# Tuning a nanobody against a STAS/SEC14 domain protein

The starting design is a 115-residue nanobody with no confidently predicted position on its target, a STAS/SEC14 domain-containing protein from Pirellulaceae. Every structure and change in binding here is computed, not measured.

Target: MVKLSVQQLEHSDYLEFICSGDSVPGDWEELVEVVLQECQRTGKSAVLVDGLNVSTPMDNMTRYRVGLLVAEKFGPSYKIAALTPREHINFFWETVAHNRGAKVKTASDRDTLVTWLREAE

Starting nanobody: QVQLQESGGGLVQPGGSLRLSCAASGSSKNFDLMGWYRQPPGKQREWVATIFIEGPANYADSVKGRFAISRDNAKNTVYLQMNDLKPEDTAVYYCNAMQPGSESWGQGTQVTVSS

This is the structural model for those sequences.
């Protein structure tokens, strides 16, 4: 079912998930669950999802559902950063999640996101 | 059954201003998110701005400082104030509105920026 290719990397202070290819319906929602499980397994609470090589952006309904799911599963306890091609960014999932208490950030620049992940609350 | 109707498009000279409106009908409740997209000639539809029901607003880099999105929740209407318009802003502008389980698009309104 999952067509999205995902490579996991563990850094000293955050987890990274490198995504590529095309997604099919449900892939992003499944990834949210995988991210949560890996955070629980490793004790990490900061996450970078690298989507620069994803060819098809999430449609708006998927962005909305992902935003709701991220807020539900992670809340304020985790920091979730999404590295996204500039032309794919519309802030829908981030705004949905943030307004419901999640700590999230989307950008097209890796250094911006890693700096944010390392900032104290 | 929700219908979105855009208005306010037209022909304007570079440096000019336009205000787009999008009224939603067929729902007694406000949408969580409303926004504007545009499709320039020969290009894919691209995001312009989004506003959540209680704020905040977000903008594409290409329009920050020139465009302002706002909404009137009593009228179930979203607006896009476009200032300092440039030829590259020429596009069909589409209104978008979202709730859980529902997404609606308007028919589009043409904005042309030309001498």
């Amino acid at each position: 079912m999952v067509k999205l290719s995902v490579q996991q990397l563990e850094h000293s202070d955050y987890l990274e998930f490198i995504c590529s290819g095309d997604s099919v319906p449900g892939d992003w929602e499944e990834l949210v669950e995988v991210v949560l499980q890996e955070c629980q397994r490793t004790g990490k609470s900061a996450v970078l999802v690298d989507g620069l090589n994803v060819s098809t952006p999430m449609d708006n309904m998927t962005r909305y559902r992902v935003g709701l799911l991220v807020a539900e599963k992670f809340g304020p306890s985790y920091k979730i950063a999404a590295l996204t091609p500039r032309e794919h960014i519309n802030f829908f999932w981030e705004t949905v999640a943030h307004n419901r208490g999640a700590k999230v950030k989307t950008a097209s620049d890796r250094d911006t996101l890693v700096t944010w992940l390392r900032e104290a609350e | 059954q929700v219908q979105l109707q855009e208005s306010g498009g037209g022909l304007v000279q570079p440096g000019g201003s336009l205000r787009l409106s999008c009224a939603a009908s067929g729902s007694s409740k406000n949408f969580d998110l409303m926004g504007w997209y545009r499709q320039p000639p020969g290009k894919q539809r691209e995001w312009v701005a989004t506003i959540f029901i209680e704020g905040p607003a977000n903008y594409a880099d290409s329009v920050k400082g020139r465009f302002a999105i706002s909404r009137d929740n009593a009228k179930n209407t979203v607006y896009l104030q476009m200032n300092d318009l440039k030829p590259e802003d020429t596009a069909v502008y589409y209104c978008n509105a979202m709730q859980p389980g529902s997404e609606s698009w308007g028919q589009g309104t043409q904005v042309t920026v030309s001498s």

Numbering runs sequentially along each chain, without antibody conventions. All mutations are in the binder's CDR loops, and each variant is compared with the parent, the best design so far.

## T to N at position 50, N to I at position 58

What happens with a new amide and a new hydrocarbon side chain in CDR2? The variant comes out far ahead in the prediction and becomes the parent. It now docks confidently: N50 meets target F92, and I58 lies against target F92 and T95. Isoleucine plausibly suits this greasy helical surface, though neither mutation can be credited alone.

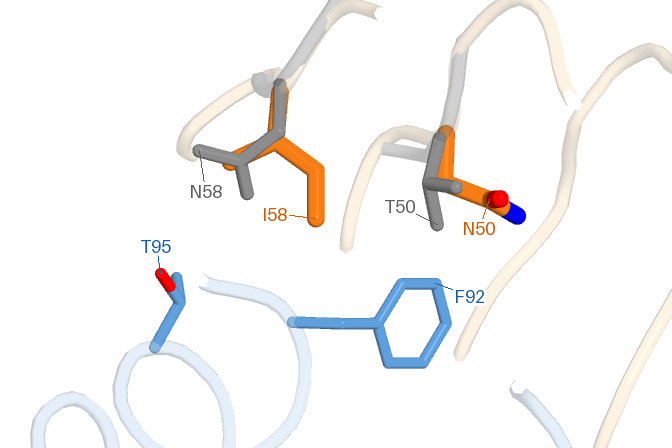
N50 and I58 near target F92 and T95, with the old binder overlaid on the new pose (old side chains gray, new orange, target blue). Dashes in these pictures mark polar contacts in a single prediction; the text follows the consensus of the predictions, so the two can differ.

## G to S at position 55, I to D at position 58

How does a more polar CDR2 fare? The pair is predicted to be severely damaging, leaving no reliable placement. In the parent, the G55 backbone hydrogen-bonds to target N99. Serine may strain that backbone, or aspartate may be costly to bury against target F92.

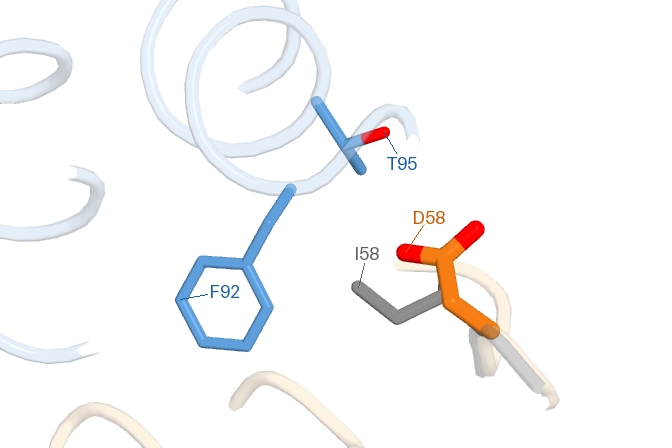
I to D at position 58 on the parent's pose, near target F92 and T95.

## F to H at position 52

Can histidine replace phenylalanine in CDR2? It falls far behind in the prediction, and docking becomes uncertain. F52 rests on target T95 and V96, whose methyl groups probably favor a larger, less polar ring.

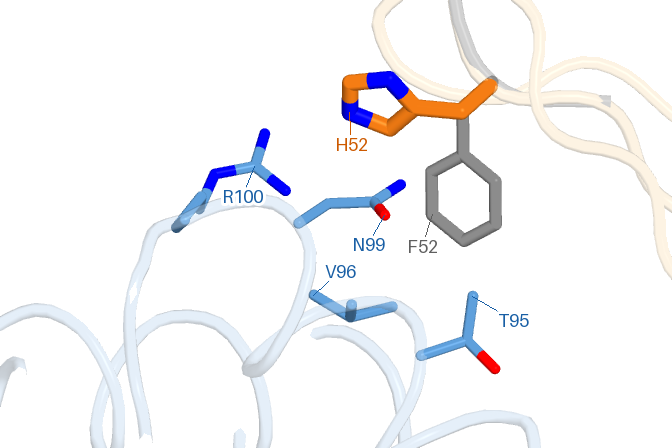
F to H at position 52 on the parent's pose, near target T95 and V96.

## D to L at position 32, E to R at position 103

What if CDR1 and CDR3 each give up an acid? The change is predicted to be very damaging, with no dependable pose. The parent's D32 touches and hydrogen-bonds to target Y64 and forms a salt bridge with target R100, while E103 leans on target M61. Leucine cannot make those polar bonds, but the charge reversal could also matter.

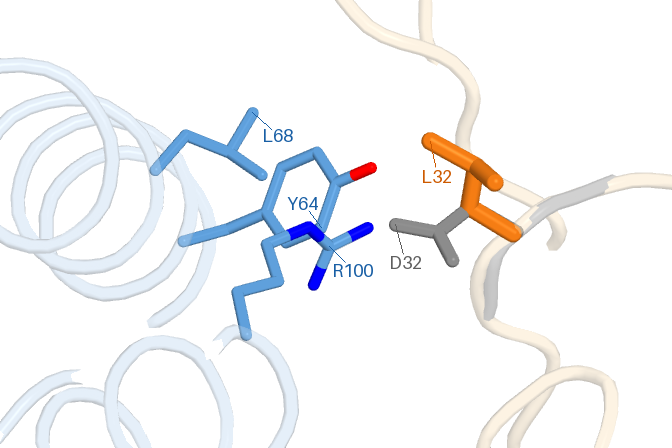
D to L at position 32 on the parent's pose, near target Y64 and R100.

## D to T at position 32, I to A at position 58

Will threonine in CDR1 and alanine in CDR2 serve? This variant lands far behind in the prediction and cannot be placed confidently. Threonine lacks the charge to pair with target R100, and alanine offers less surface to target F92 and T95. Either could be responsible.

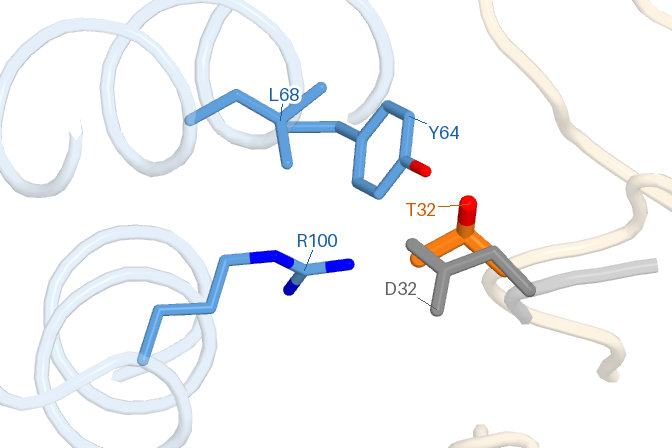
D to T at position 32 on the parent's pose, near target Y64 and R100.

## L to I at position 33, I to T at position 58

What about beta-branched replacements in CDR1 and CDR2? Together they are predicted to be highly damaging, and the pose becomes doubtful. L33 contacts target Y64 and F92, and I58 also touches F92. Altered shape at 33 or added polarity at 58 may spoil this aromatic packing.

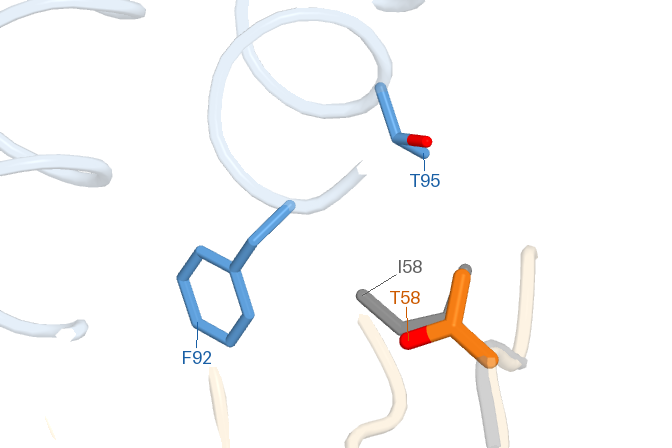
I to T at position 58 on the parent's pose, near target F92 and T95.

## D to L at position 32

How does this CDR1 leucine do alone? It comes out far behind in the prediction, again without convincing docking. This mutation therefore suffices to upset the complex, perhaps by putting hydrocarbon beside the charge of target R100.

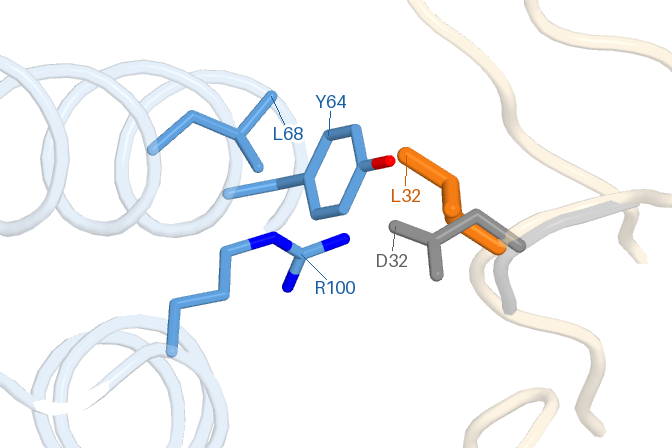
D to L at position 32 on the parent's pose, near target Y64, L68 and R100.

## L to F at position 33

Does a ring in CDR1 suit the target's aromatic residues? It is predicted to be strongly damaging, and no trustworthy pose remains. The space leucine occupies against target Y64 and F92 may be too tight for phenylalanine.

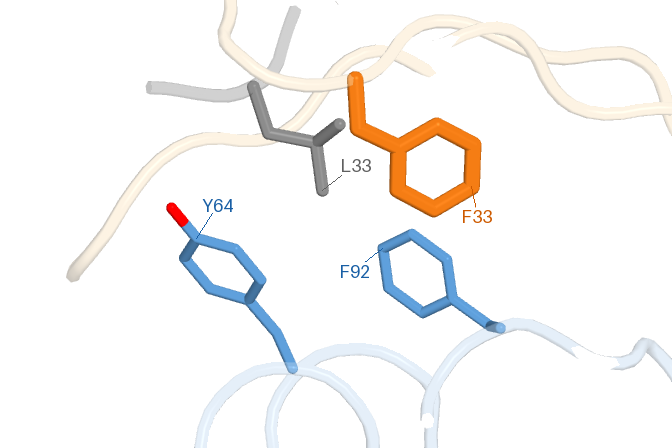
L to F at position 33, near target Y64 and F92.

## L to P at position 33

And proline in the same place? It is predicted to be advantageous and is carried forward. P33 keeps both contacts, with target Y64 and F92, although binder D32 loses its packing, hydrogen bond and salt bridge. The contacts alone do not explain the gain; a compact ring that stiffens CDR1 might.

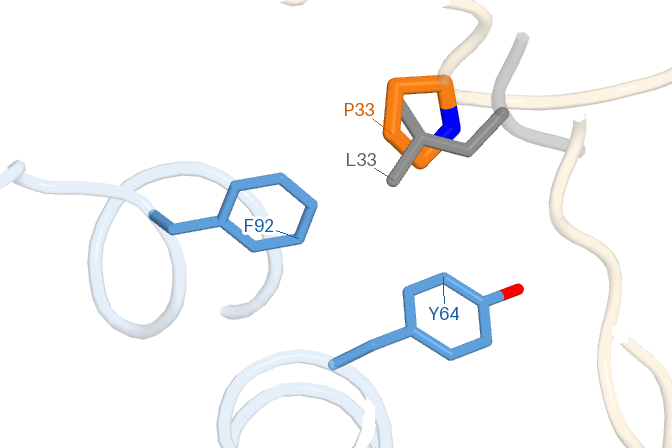
L to P at position 33, near target Y64 and F92.

## I to F at position 58

Is an aromatic ring a match for this CDR2 site? The variant finishes far behind in the prediction. Position 58 trades target F92 for F91 and T95. Binder E103 gains a hydrogen bond to target N60, but P33, N50 and F52 lose their hold on target Y64, F92 and V96, respectively. The bulk seems to displace the central contacts.

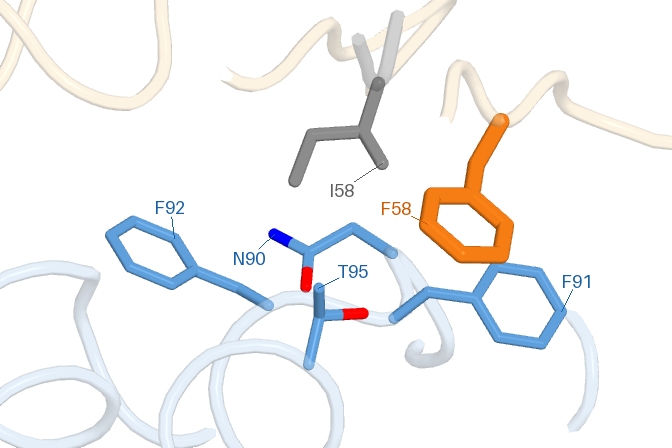
I to F at position 58, near target F91, F92 and T95.

## F to P at position 52, P to G at position 100

What follows from adding a proline to CDR2 and removing one from CDR3? The pair is predicted to be heavily damaging, with docking unresolved. Proline has less reach than F52 toward target T95 and V96, and glycine lacks the ring that binder P100 sets against target L68. Their effects cannot be separated.

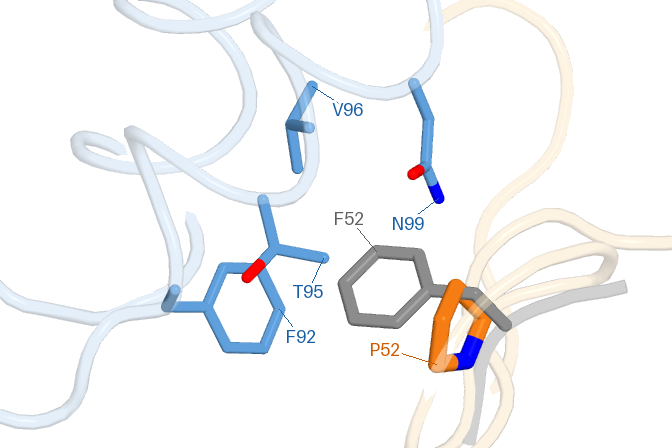
F to P at position 52 on the parent's pose, near target T95 and V96.

## E to I at position 103

How does isoleucine fare in CDR3? It comes out behind in the prediction. Like glutamate, it touches target M61. Binder W105 now does too, and D32 regains its salt bridge to target R100, so the contacts leave the setback unexplained.

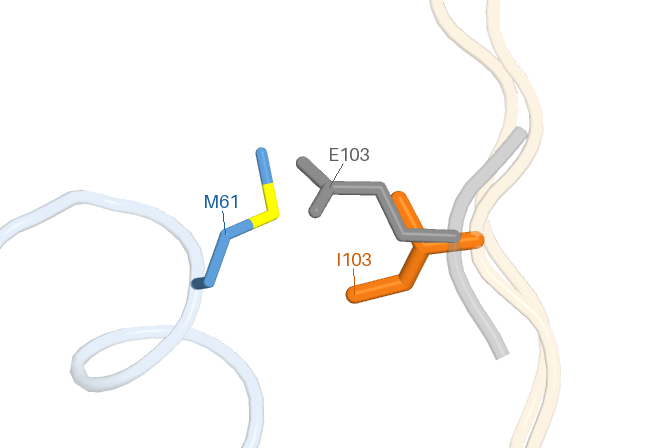
E to I at position 103, near target M61.

## P to R at position 33

Can CDR1 take a long, positive side chain? Arginine is predicted to be very damaging. The nanobody adopts a different pose, with R33 touching and hydrogen-bonding to target T95. Proline's niche against target Y64 and F92 probably cannot house that length and charge.

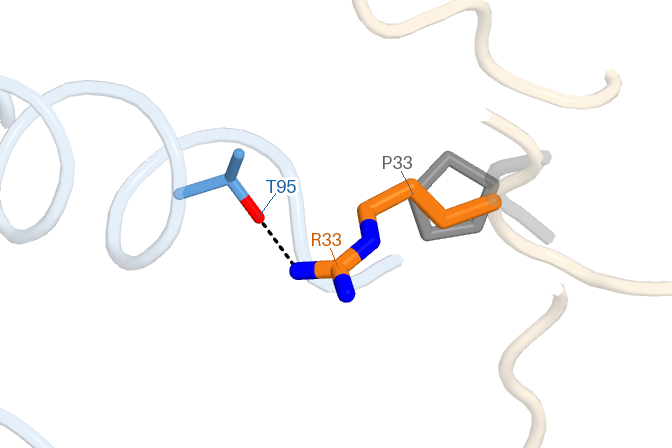
P to R at position 33 near target T95, with the old binder overlaid on the new pose.

## F to W at position 52

What does a larger ring do in CDR2? Tryptophan comes out ahead in the prediction and joins the parent. It keeps target T95 and V96 and also reaches F92, suggesting that its broad face covers this patch more fully.

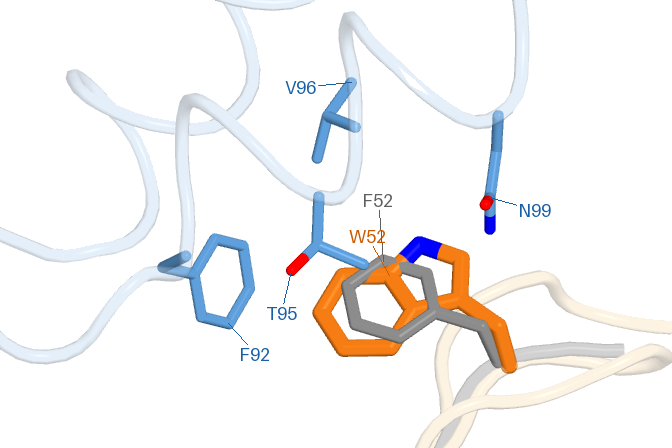
F to W at position 52, near target F92, T95 and V96.

## D to P at position 32

How about a second proline in CDR1? It is predicted to be severely damaging, leaving the placement uncertain. D32 now only grazes target Y64, so lost contacts explain little. Aspartate may support the loop's shape or complement the nearby charge of target R100.

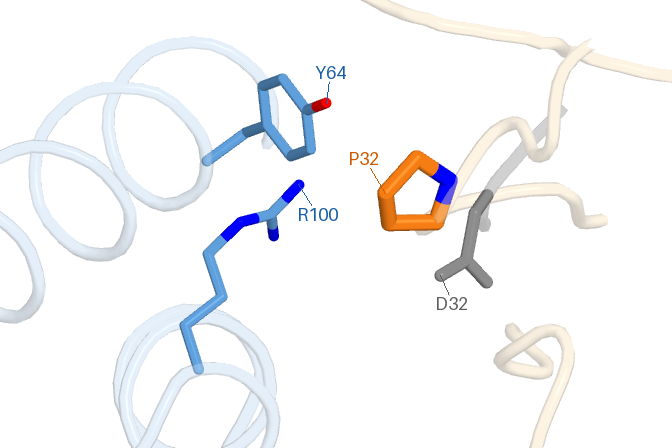
D to P at position 32 on the parent's pose, near target Y64 and R100.

## Q to N at position 99

Does a shorter amide in CDR3 matter? It is predicted to be tolerated, with little change, and the parent keeps glutamine. Both side chains merely brush target Y64, so little seems to depend on their length.

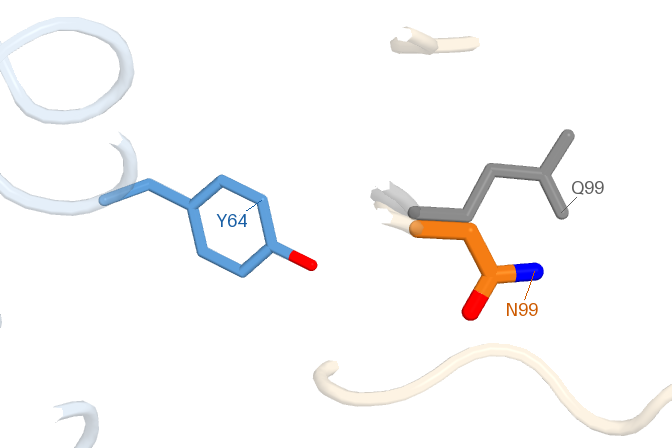
Q to N at position 99, near target Y64.

## W to Y at position 52, P to F at position 56

Can CDR2 use tyrosine and phenylalanine together? The variant ends up far behind in the prediction, without a credible pose. Tyrosine may cover less of the patch under W52, or phenylalanine may crowd target T95, where binder P56 rests.

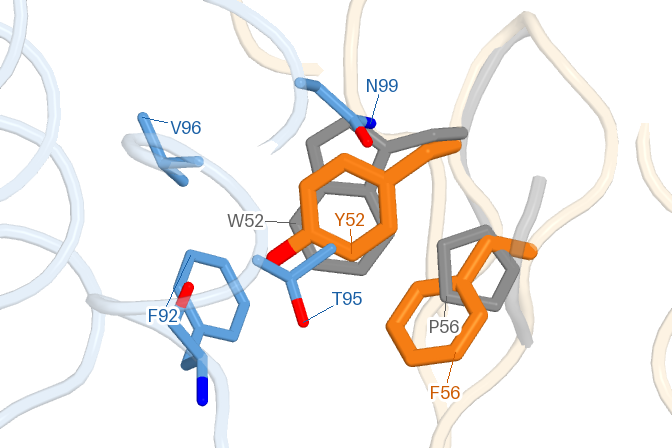
Y52 and F56 on the parent's pose, near target F92, T95, V96 and N99.

## W to M at position 52, G to Q at position 55

What about two flexible side chains in CDR2? They are predicted to be highly damaging, and confident docking is lost. Methionine lacks tryptophan's flat face, while glutamine could disturb the backbone hydrogen bond to target N99. The blame cannot be divided.

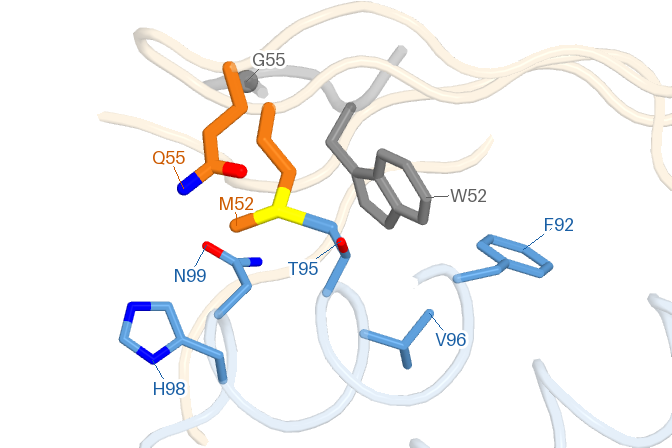
M52 and Q55, near target F92, T95, V96 and N99.

## I to F at position 58, alongside W52

Does phenylalanine behave differently in the current parent? It again comes out far behind in the prediction. I58 touches target F91 and F92, whereas F58 touches F91 and T95. Binder W47 gains target I89 and F91, and N50 hydrogen-bonds to the backbone of target N90. However, P33 leaves target Y64, N50 leaves F92, and G55 loses its bond to N99. The new contacts apparently cannot replace the central ones.

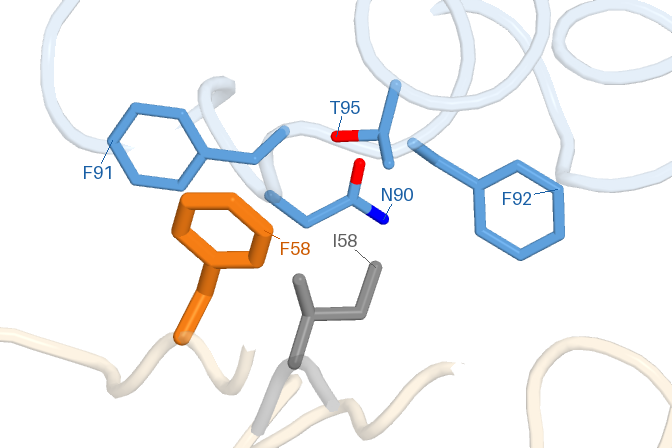
I to F at position 58, near target N90, F91, F92 and T95.

## What this target wants

The best design carries P33, N50, W52 and I58. It docks confidently and comes out far ahead of the start in the prediction.

Final nanobody: QVQLQESGGGLVQPGGSLRLSCAASGSSKNFDPMGWYRQPPGKQREWVANIWIEGPAIYADSVKGRFAISRDNAKNTVYLQMNDLKPEDTAVYYCNAMQPGSESWGQGTQVTVSS

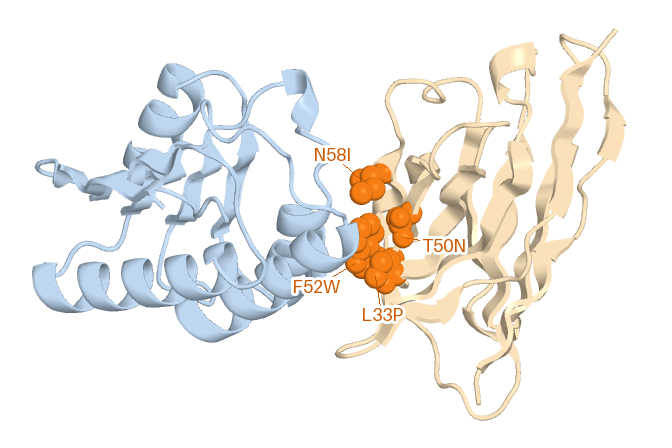
The final complex, with the target pale blue, the binder pale orange and the changed side chains as orange spheres.

The predictions favor closely fitted packing around target F92. The binder supplies compact P33 against target Y64 and F92, broad W52 across F92, T95 and V96, and aliphatic I58 against F91 and F92, with the small amide of N50 also on F92. Binder M98, never varied, spans target N60, M61, Y64 and F92.

Around this core, they favor keeping binder D32 and E103. G55, P56 and P100 also look worth retaining, though they were changed only in pairs. The modelled framework helps too: Y37 hydrogen-bonds to target N60, W47 rests on N90, and D61 pairs with R86, although binder K64 brings a like charge near that arginine.

The predictions disfavor leucine or proline at 32, phenylalanine or arginine at 33, histidine at 52 and phenylalanine at 58. Every paired change that made 52 or 58 smaller also fell behind. Above all, they favor preserving the fit around target Y64 and F92 over collecting new contacts at its edges.